Target, a CBS domain-containing protein from the Asgard group (possibly one domain of a longer protein): MDKHKELLVRDIMNSDVEVLPMNATVQQAANEMREKEIGSLIIVDPNDSEKPIGIITERDMNNRVVAENKIPNKVLCKEVMSSPVASISPMVKLINAMHQMATQHIKRLIVIEQHKMVGIISQSDILQIAPYLIEVLQDMANIVKESYQTEFTAGYCQLCENWSDILVEVDGLYICPDCKEKQPSLEPSEY
Binder, the starting nanobody: QVQLVESGGGSVQAGGSLRLSCAASGSTDNIQIMGWFRQAPGKEREGVAALDVYDGDTYYADSVKGRFTVSLDNAKNTVYLQMNSLKPEDTALYYCAASHFGWIDFLAFDPANYWGQGTQVTVSA

The predicted pose of the binder on its target:
Amino acid sequence: MDKHKELLVRDIMNSDVEVLPMNATVQQAANEMREKEIGSLIIVDPNDSEKPIGIITERDMNNRVVAENKIPNKVLCKEVMSSPVASISPMVKLINAMHQMATQHIKRLIVIEQHKMVGIISQSDILQIAPYLIEVLQDMANIVKESYQTEFTAGYCQLCENWSDILVEVDGLYICPDCKEKQPSLEPSEY
Amino acid sequence: QVQLVESGGGSVQAGGSLRLSCAASGSTDNIQIMGWFRQAPGKEREGVAALDVYDGDTYYADSVKGRFTVSLDNAKNTVYLQMNSLKPEDTALYYCAASHFGWIDFLAFDPANYWGQGTQVTVSA
């Protein structure tokens, strides 16, 4: 493993996958979520608990049952669930999984290996390790920064106080290009 | 961004073989699954075969099991479809596809993020 070990999906995933069959009621789903203190369940084929077909969340129940004034005991999970379900390999780098979840607006993925559900990973699982991920990214940025220094800095010009994407150092001041051109007394450039 | 370029299509007699290739280029590090779909005239696109890039697991449509083999050359970022014992009903435009996620029922749903231009396979009776 490299000096800065890369976290994989399997390092963060919850290996206890909670399921209900698609013909279970929304009331049953709500009870399971409350008893297990979880916000989502995988919906499976009634004849095969290993075959995921959808996912149901607290948000799904709120939006599609409660807000619709429906009776939870009379609504089936298959009527409310989201389908199809996105999946990912446990061997995917966590950083890559996070990026794709954010860009594609996916909050939960099932983890599949060799045709079997082996876990579930959620945005909240990632948030639990967010401080660690920030620290790793900062260490990587510091290494790059030490390798490549630039003389240009973005910020507020010290003469006109306007924002500039490019500041140059002239006589100990960080100024925008417009101010540099307007200040001849600063121009004896040390080339 | 990922580009997929297919090759290897053509005409062949029934019972013959063809091998399709799909070269992937660009930012391929985040690809979870690569595969093949096909579309015959007047029909909807259907999944043919797919391969999980991470564990090498393979998936096949029932209509091609035992006749087609999907494989990956990681060094060349190229997926292959070896098609044996070809039948006239295999005649279609074959597309390479890639996804950042493995979707449940990937072959049935076809939620790929990237598609190739397609290569024609024609099988004569």
């Amino acid at each position: 493993m490299d000096k800065h070990k890369e976290l994989l999906v399997r390092d963060i995933m919850n290996s206890d996958v909670e399921v209900l069959p698609m013909n279970a009621t929304v009331q049953q789903a709500a009870n399971e979520m409350r008893e297990k203190e979880i916000g989502s369940l995988i919906i499976v084929d009634p004849n095969d608990s290993e075959k995921p077909i959808g996912i149901i969340t607290e948000r799904d129940m709120n939006n599609r049952v409660v807000a619709e004034n429906k009776i939870p005991n009379k609504v089936l999970c298959k009527e409310v669930m989201s389908s199809p379900v996105a999946s990912i390999s446990p061997m995917v780098k966590l950083i890559n999984a996070m990026h794709q979840m954010a860009t594609q607006h996916i909050k939960r993925l099932i983890v599949i290996e060799q045709h079997k559900m082996v876990g579930i990973i959620s945005q909240s699982d990632i948030l639990q390790i967010a401080p660690y991920l920030i620290e790793v990214l900062q260490d990587m940025a510091n290494i790059v920064k030490e390798s490549y220094q630039t003389e240009f800095t973005a910020g507020y010009c010290q003469l006109c106080e306007n924002w500039s994407d490019i500041l140059v150092e002239v006589d100990g001041l960080y100024i925008c290009p417009d101010c540099k051109e307007k200040q001849p007394s600063l121009e004896p450039s040390e080339y | 961004q990922v580009q997929l370029v297919e090759s290897g299509g053509g005409s062949v007699q029934a019972g013959g073989s063809l091998r399709l290739s799909c070269a992937a280029s660009g930012s391929t590090d985040n690809i979870q699954i690569m595969g093949w779909f096909r579309q015959a005239p007047g029909k909807e696109r259907e999944g043919v075969a797919a391969l999980d890039v991470y564990d090498g697991d393979t998936y096949y449509a029932d209509s091609v099991k035992g006749r087609f083999t999907v494989s990956l050359d990681n060094a060349k970022n190229t997926v292959y479809l070896q098609m044996n014992s070809l039948k006239p009903e295999d005649t279609a435009l074959y597309y390479c596809a890639a996804s950042h996620f493995g979707w449940i029922d990937f072959l049935a749903f076809d939620p790929a993020n990237y598609w190739g231009q397609g290569t024609q396979v024609t099988v004569s009776a």

Binder residues are numbered straight along the chain, not by an antibody scheme. Every structure and every outcome below was computed; nothing here was measured at the bench.

The site on the target is a patch of strand and loop, P84 to V92, flanked by a helix carrying N96, Q100 and Q104, and by a second stretch running from I106 to H115. In the starting model, the nanobody's CDR3 covered the middle. F101 sat among I88, Q100, M101, Q104, I106 and L109 of the target, G102 and I104 made backbone hydrogen bonds to S87 and V85, and W103 lay over P84, V85, A86 and I106. CDR1 reached N96 and S89, while CDR2 covered S89, M91, V92 and H115. Each mutant below carries one swap and is compared with the best design so far.

## Mutant 1: G to Q at position 102

This CDR3 swap was predicted to be harmful. The binder's G102 had paired with the target's S87 through backbone hydrogen bonds, and with Q102 the model no longer gave a trustworthy placement. Glycine has no side chain, so the likely problem is the added bulk. The starting design stayed the best design so far.

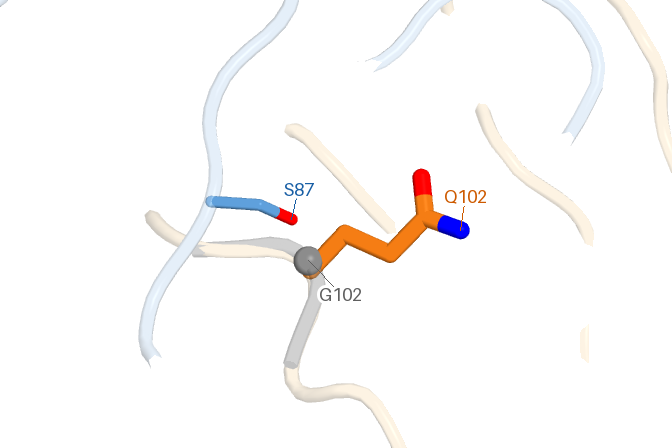
G to Q at position 102, with the old side chain in gray, the new one in orange and the target's S87 in blue. Only one of the repeated predictions is pictured each time, with dashes for its possible hydrogen bonds; only those that persist from model to model count as bonds in the text.

## Mutant 2: Q to N at position 32

Here, in CDR1, the swap was predicted to be very harmful. Q32 had rested against the target's I88 and S89, and its side chain had hydrogen-bonded to the backbone of S89. Asparagine carries the same amide on a shorter chain, so lost reach is a possible reason, but the model offered no reliable pose in which to check it. Q32 was kept.

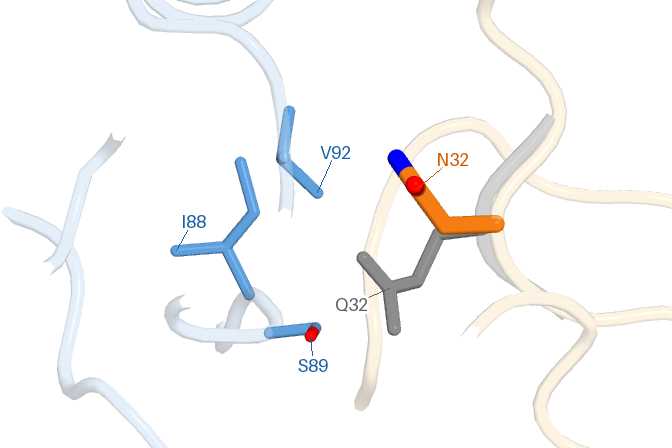
Q to N at position 32, laid onto the earlier design's pose, with the target's I88, S89 and V92.

## Mutant 3: T to M at position 58

In CDR2, this one was predicted to be harmless, with no real change either way. T58 had only grazed the target's H115, and M58 did the same. A side chain with so little contact probably has little to lose or gain. The best design so far kept T58.

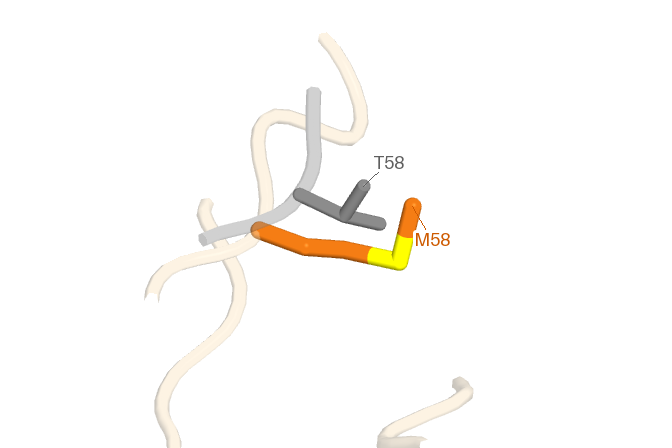
T to M at position 58; no target residue is close enough to be drawn.

## Mutant 4: F to R at position 101

The model predicted a very harmful effect for this CDR3 swap. F101 had been surrounded by the target's I88, Q100, M101, Q104, I106 and L109, and the arginine version lost any dependable pose. Several of those neighbors are greasy, which probably makes a positive charge costly there. F101 stayed.

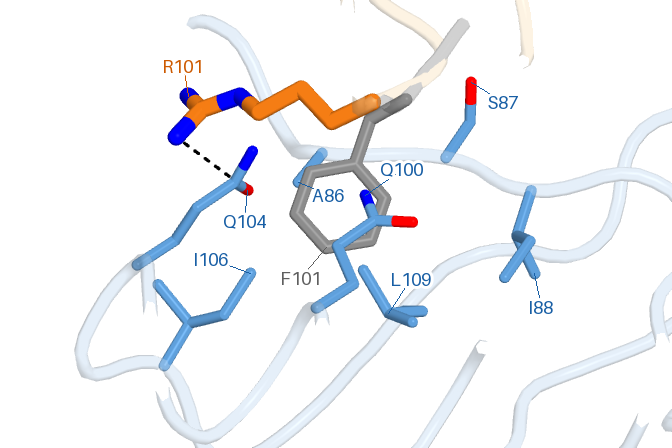
F to R at position 101, with the target's A86, S87, I88, Q100, Q104, I106 and L109.

## Mutant 5: D to S at position 57

This CDR2 swap was predicted to be helpful. D57 had packed against the target's H115 and hydrogen-bonded to both its side chain and its backbone. S57 kept only the packing. Meanwhile, the backbones of the binder's D55 and T58 picked up hydrogen bonds to Q114 and H115. Losing a negative charge may have suited this spot, though the contacts alone don't prove it. S57 was carried forward in the new best design so far.

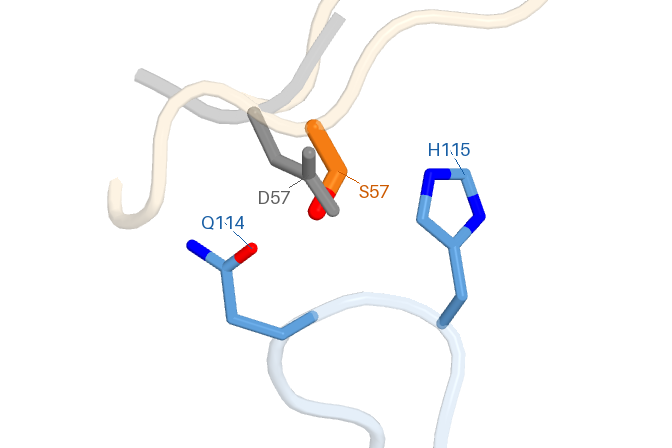
D to S at position 57, with the target's Q114 and H115.

## Mutant 6: N to Q at position 30

Predicted to be harmless, this CDR1 swap left the design about level. N30 had packed on the target's N96. Q30 did too, and its longer side chain added a hydrogen bond to Q100. Why that extra bond brought no predicted gain isn't clear from the contacts. N30 was retained.

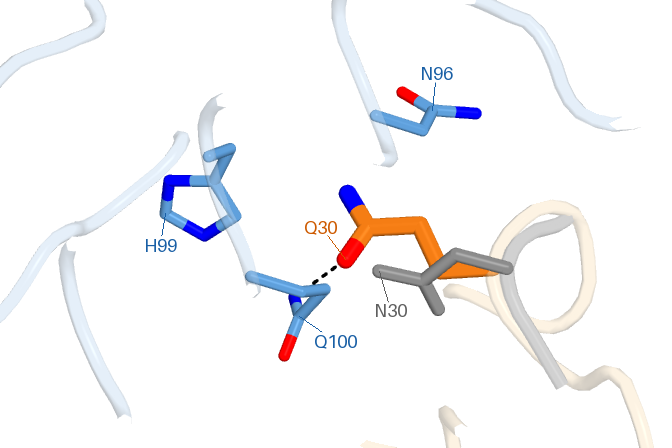
N to Q at position 30, with the target's N96, H99 and Q100.

## Mutant 7: Q to N at position 32

The same CDR1 swap as in mutant 2, now made alongside S57, was predicted to be helpful. N32 kept the side-chain hydrogen bond to the backbone of the target's S89 but gave up the packing on I88 and S89. Those contacts don't explain a gain, nor why the verdict flipped from the earlier background. What it does show is that a swap's predicted effect can depend on the rest of the design. N32 joined S57 in the best design so far.

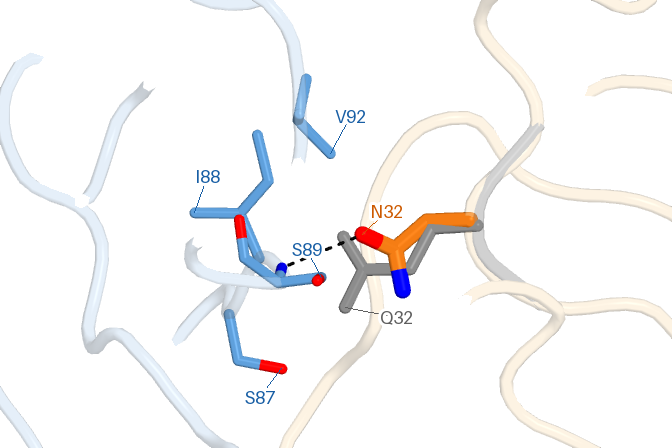
Q to N at position 32, with the target's S87, I88, S89 and V92.

## Mutant 8: F to Y at position 101

Back in CDR3, this swap was predicted to be harmful. Y101 still touched the target's Q100 and Q104 and added T103, but lost I88, M101, I106 and L109. Nearby, W103 let go of I106, and one backbone hydrogen bond to S87 passed from G102 to W103. Tyrosine is phenylalanine plus a polar hydroxyl, which may sit poorly among greasy neighbors. F101 stayed in place.

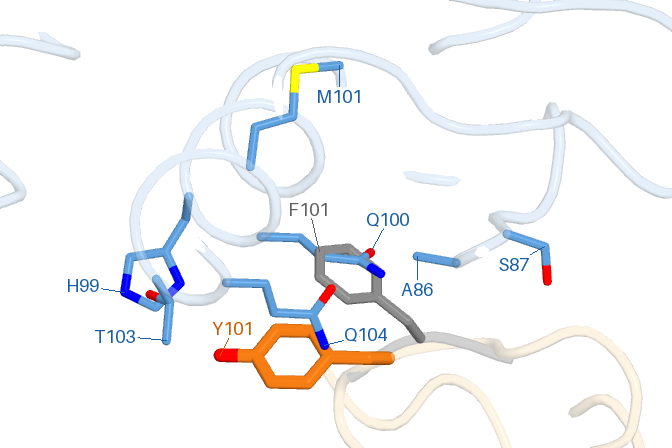
F to Y at position 101, with the target's A86, S87, H99, Q100, M101, T103 and Q104.

## Mutant 9: Y to M at position 59

For this CDR2 residue, the swap was predicted to be harmless. Y59 had packed on the target's H115, whereas M59 held no lasting contact with the target. Since the outcome barely moved, that packing probably contributed little. Y59 remained.

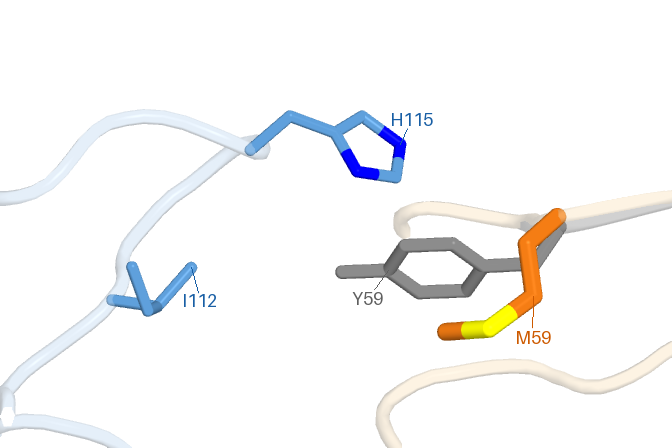
Y to M at position 59, with the target's I112 and H115.

## Mutant 10: Y to D at position 54

A very harmful effect was predicted for this CDR2 swap. Y54 had lain against the target's S89, M91 and V92, and with D54 the model could not place the binder with any certainty. Trading a large aromatic ring for a small, charged side chain probably removed the packing on M91 and V92. Y54 was kept.

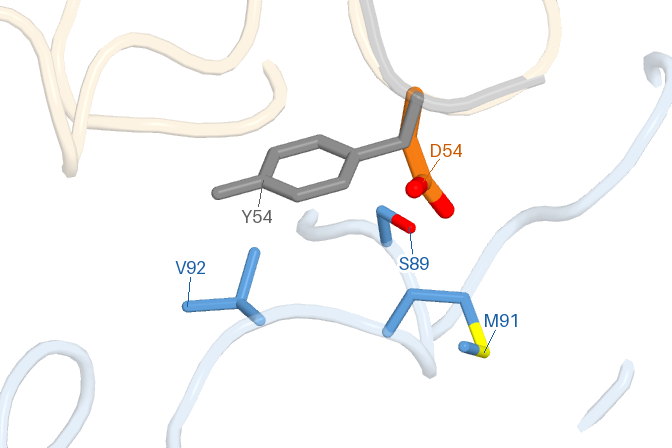
Y to D at position 54, laid onto the earlier design's pose, with the target's S89, M91 and V92.

## Mutant 11: D to T at position 29

This CDR1 swap, too, was predicted to be very harmful. That is hard to account for: D29 had made only marginal contact with the target's N96, and the threonine version gave no pose worth interpreting. The swap removes a negative charge, but the contacts don't show why that would matter. D29 stayed.

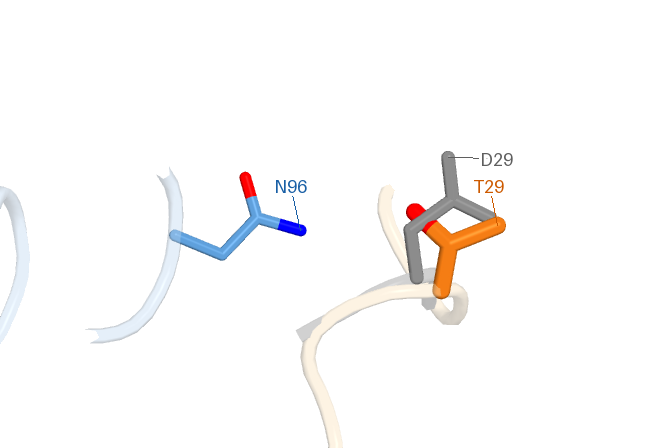
D to T at position 29, laid onto the earlier design's pose, with the target's N96.

## Mutant 12: S to E at position 57

At the CDR2 position changed earlier, glutamate was predicted to be very harmful. S57 had packed on the target's H115, and E57 left the model without a convincing pose. Glutamate is both larger than serine and negatively charged, and either could be the trouble. The best design so far held on to S57.

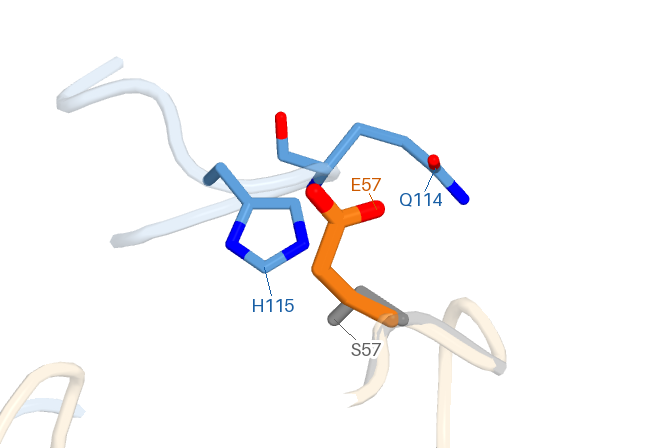
S to E at position 57, laid onto the earlier design's pose, with the target's Q114 and H115.

## Mutant 13: G to Y at position 102

Tyrosine at this CDR3 position was predicted to be harmful. Both backbone hydrogen bonds to the target's S87 survived, and I104 gained contact with I112, but F101 lost M101 and L109. The bulky new side chain may have disturbed its neighbor's packing. G102 was left alone.

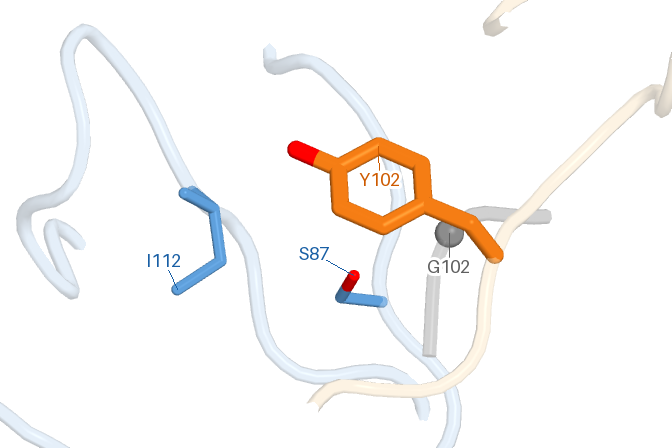
G to Y at position 102, with the target's S87 and I112.

## Mutant 14: W to F at position 103

The prediction for this CDR3 swap was harmless. F103 still packed on the target's P84, V85 and A86, losing only I106, while the neighboring I104 gained I110. Both side chains are aromatic and greasy, which probably explains the tolerance. W103 was retained.

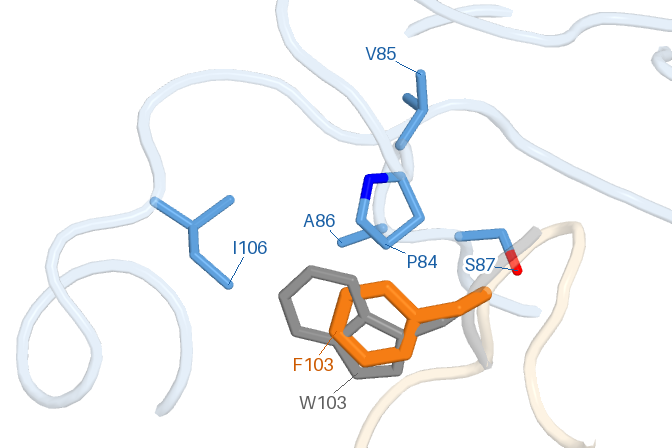
W to F at position 103, with the target's P84, V85, A86, S87 and I106.

## Mutant 15: I to L at position 104

Another CDR3 swap, and also predicted to be harmless. L104 kept the backbone hydrogen bond to the target's V85 and the packing on P52 and V85, and added I110 and I112. The two side chains are equally greasy and the same size, so a near-tie is reasonable. I104 remained.

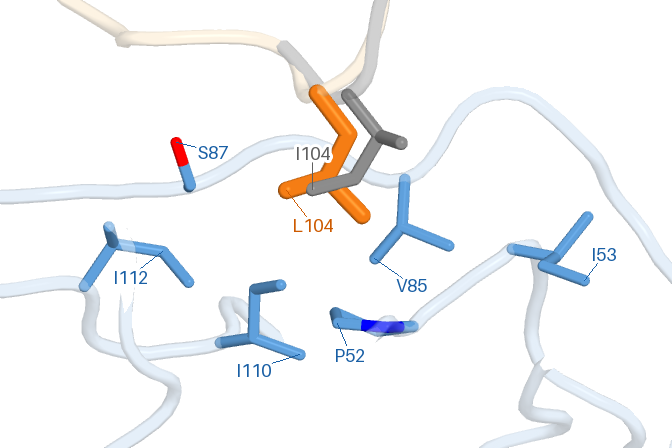
I to L at position 104, with the target's P52, I53, V85, S87, I110 and I112.

## Mutant 16: F to L at position 101

This CDR3 swap was predicted to be helpful. L101 stayed on the target's I88, Q100 and L109 but gave up M101, Q104 and I106. Fewer contacts don't explain a gain; perhaps a smaller greasy side chain simply fits better. L101 was carried forward.

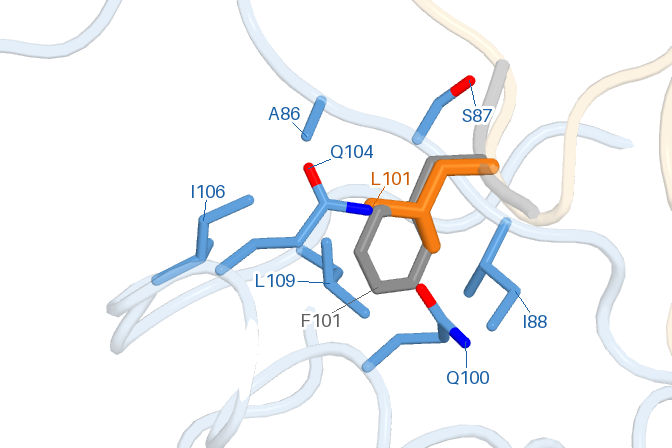
F to L at position 101, with the target's A86, S87, I88, Q100, Q104, I106 and L109.

## The overall best

The last mutant was the best overall, combining N32, S57 and L101, and was predicted to be far better than the starting design.

Final binder: QVQLVESGGGSVQAGGSLRLSCAASGSTDNINIMGWFRQAPGKEREGVAALDVYDGSTYYADSVKGRFTVSLDNAKNTVYLQMNSLKPEDTALYYCAASHLGWIDFLAFDPANYWGQGTQVTVSA

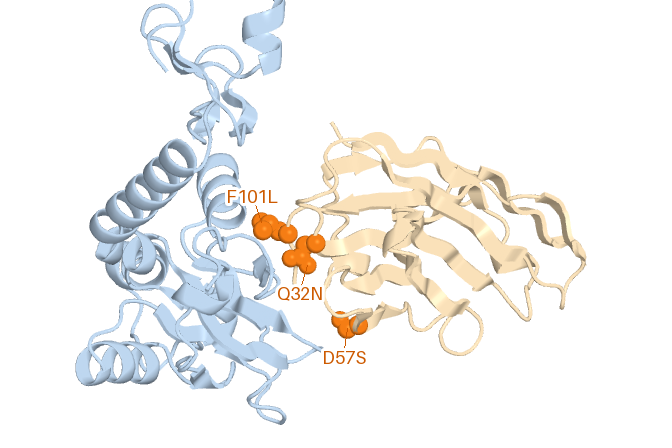
The whole final complex, with the target in pale blue, the binder in pale orange and the side chains that differ from the start as orange spheres.

## What this target wants from a binder

The predictions favor a CDR3 that is greasy and closely fitted. Position 101 wants a nonpolar side chain facing I88 and L109: leucine did better than phenylalanine, while tyrosine's hydroxyl and arginine's charge were both predicted to hurt. Position 102 is best left as glycine beside S87, since both larger residues tried there were predicted to be harmful. Position 103 wants a big aromatic over P84, V85 and A86, with tryptophan and phenylalanine about equal. Position 104 accepts isoleucine or leucine, with its backbone bonded to V85.

In CDR2, keep the aromatic Y54 against M91 and V92, and avoid a negative charge there. Position 57, next to H115, favored small, neutral serine over either acid. Positions 58 and 59 tolerated methionine, so they look like freer choices.

CDR1 is harder to read. Position 30 accepted N or Q near N96, and D29 is safest left alone, for reasons the contacts don't reveal. At position 32, asparagine was predicted to help only once S57 was present, so it's worth retesting whenever the background changes.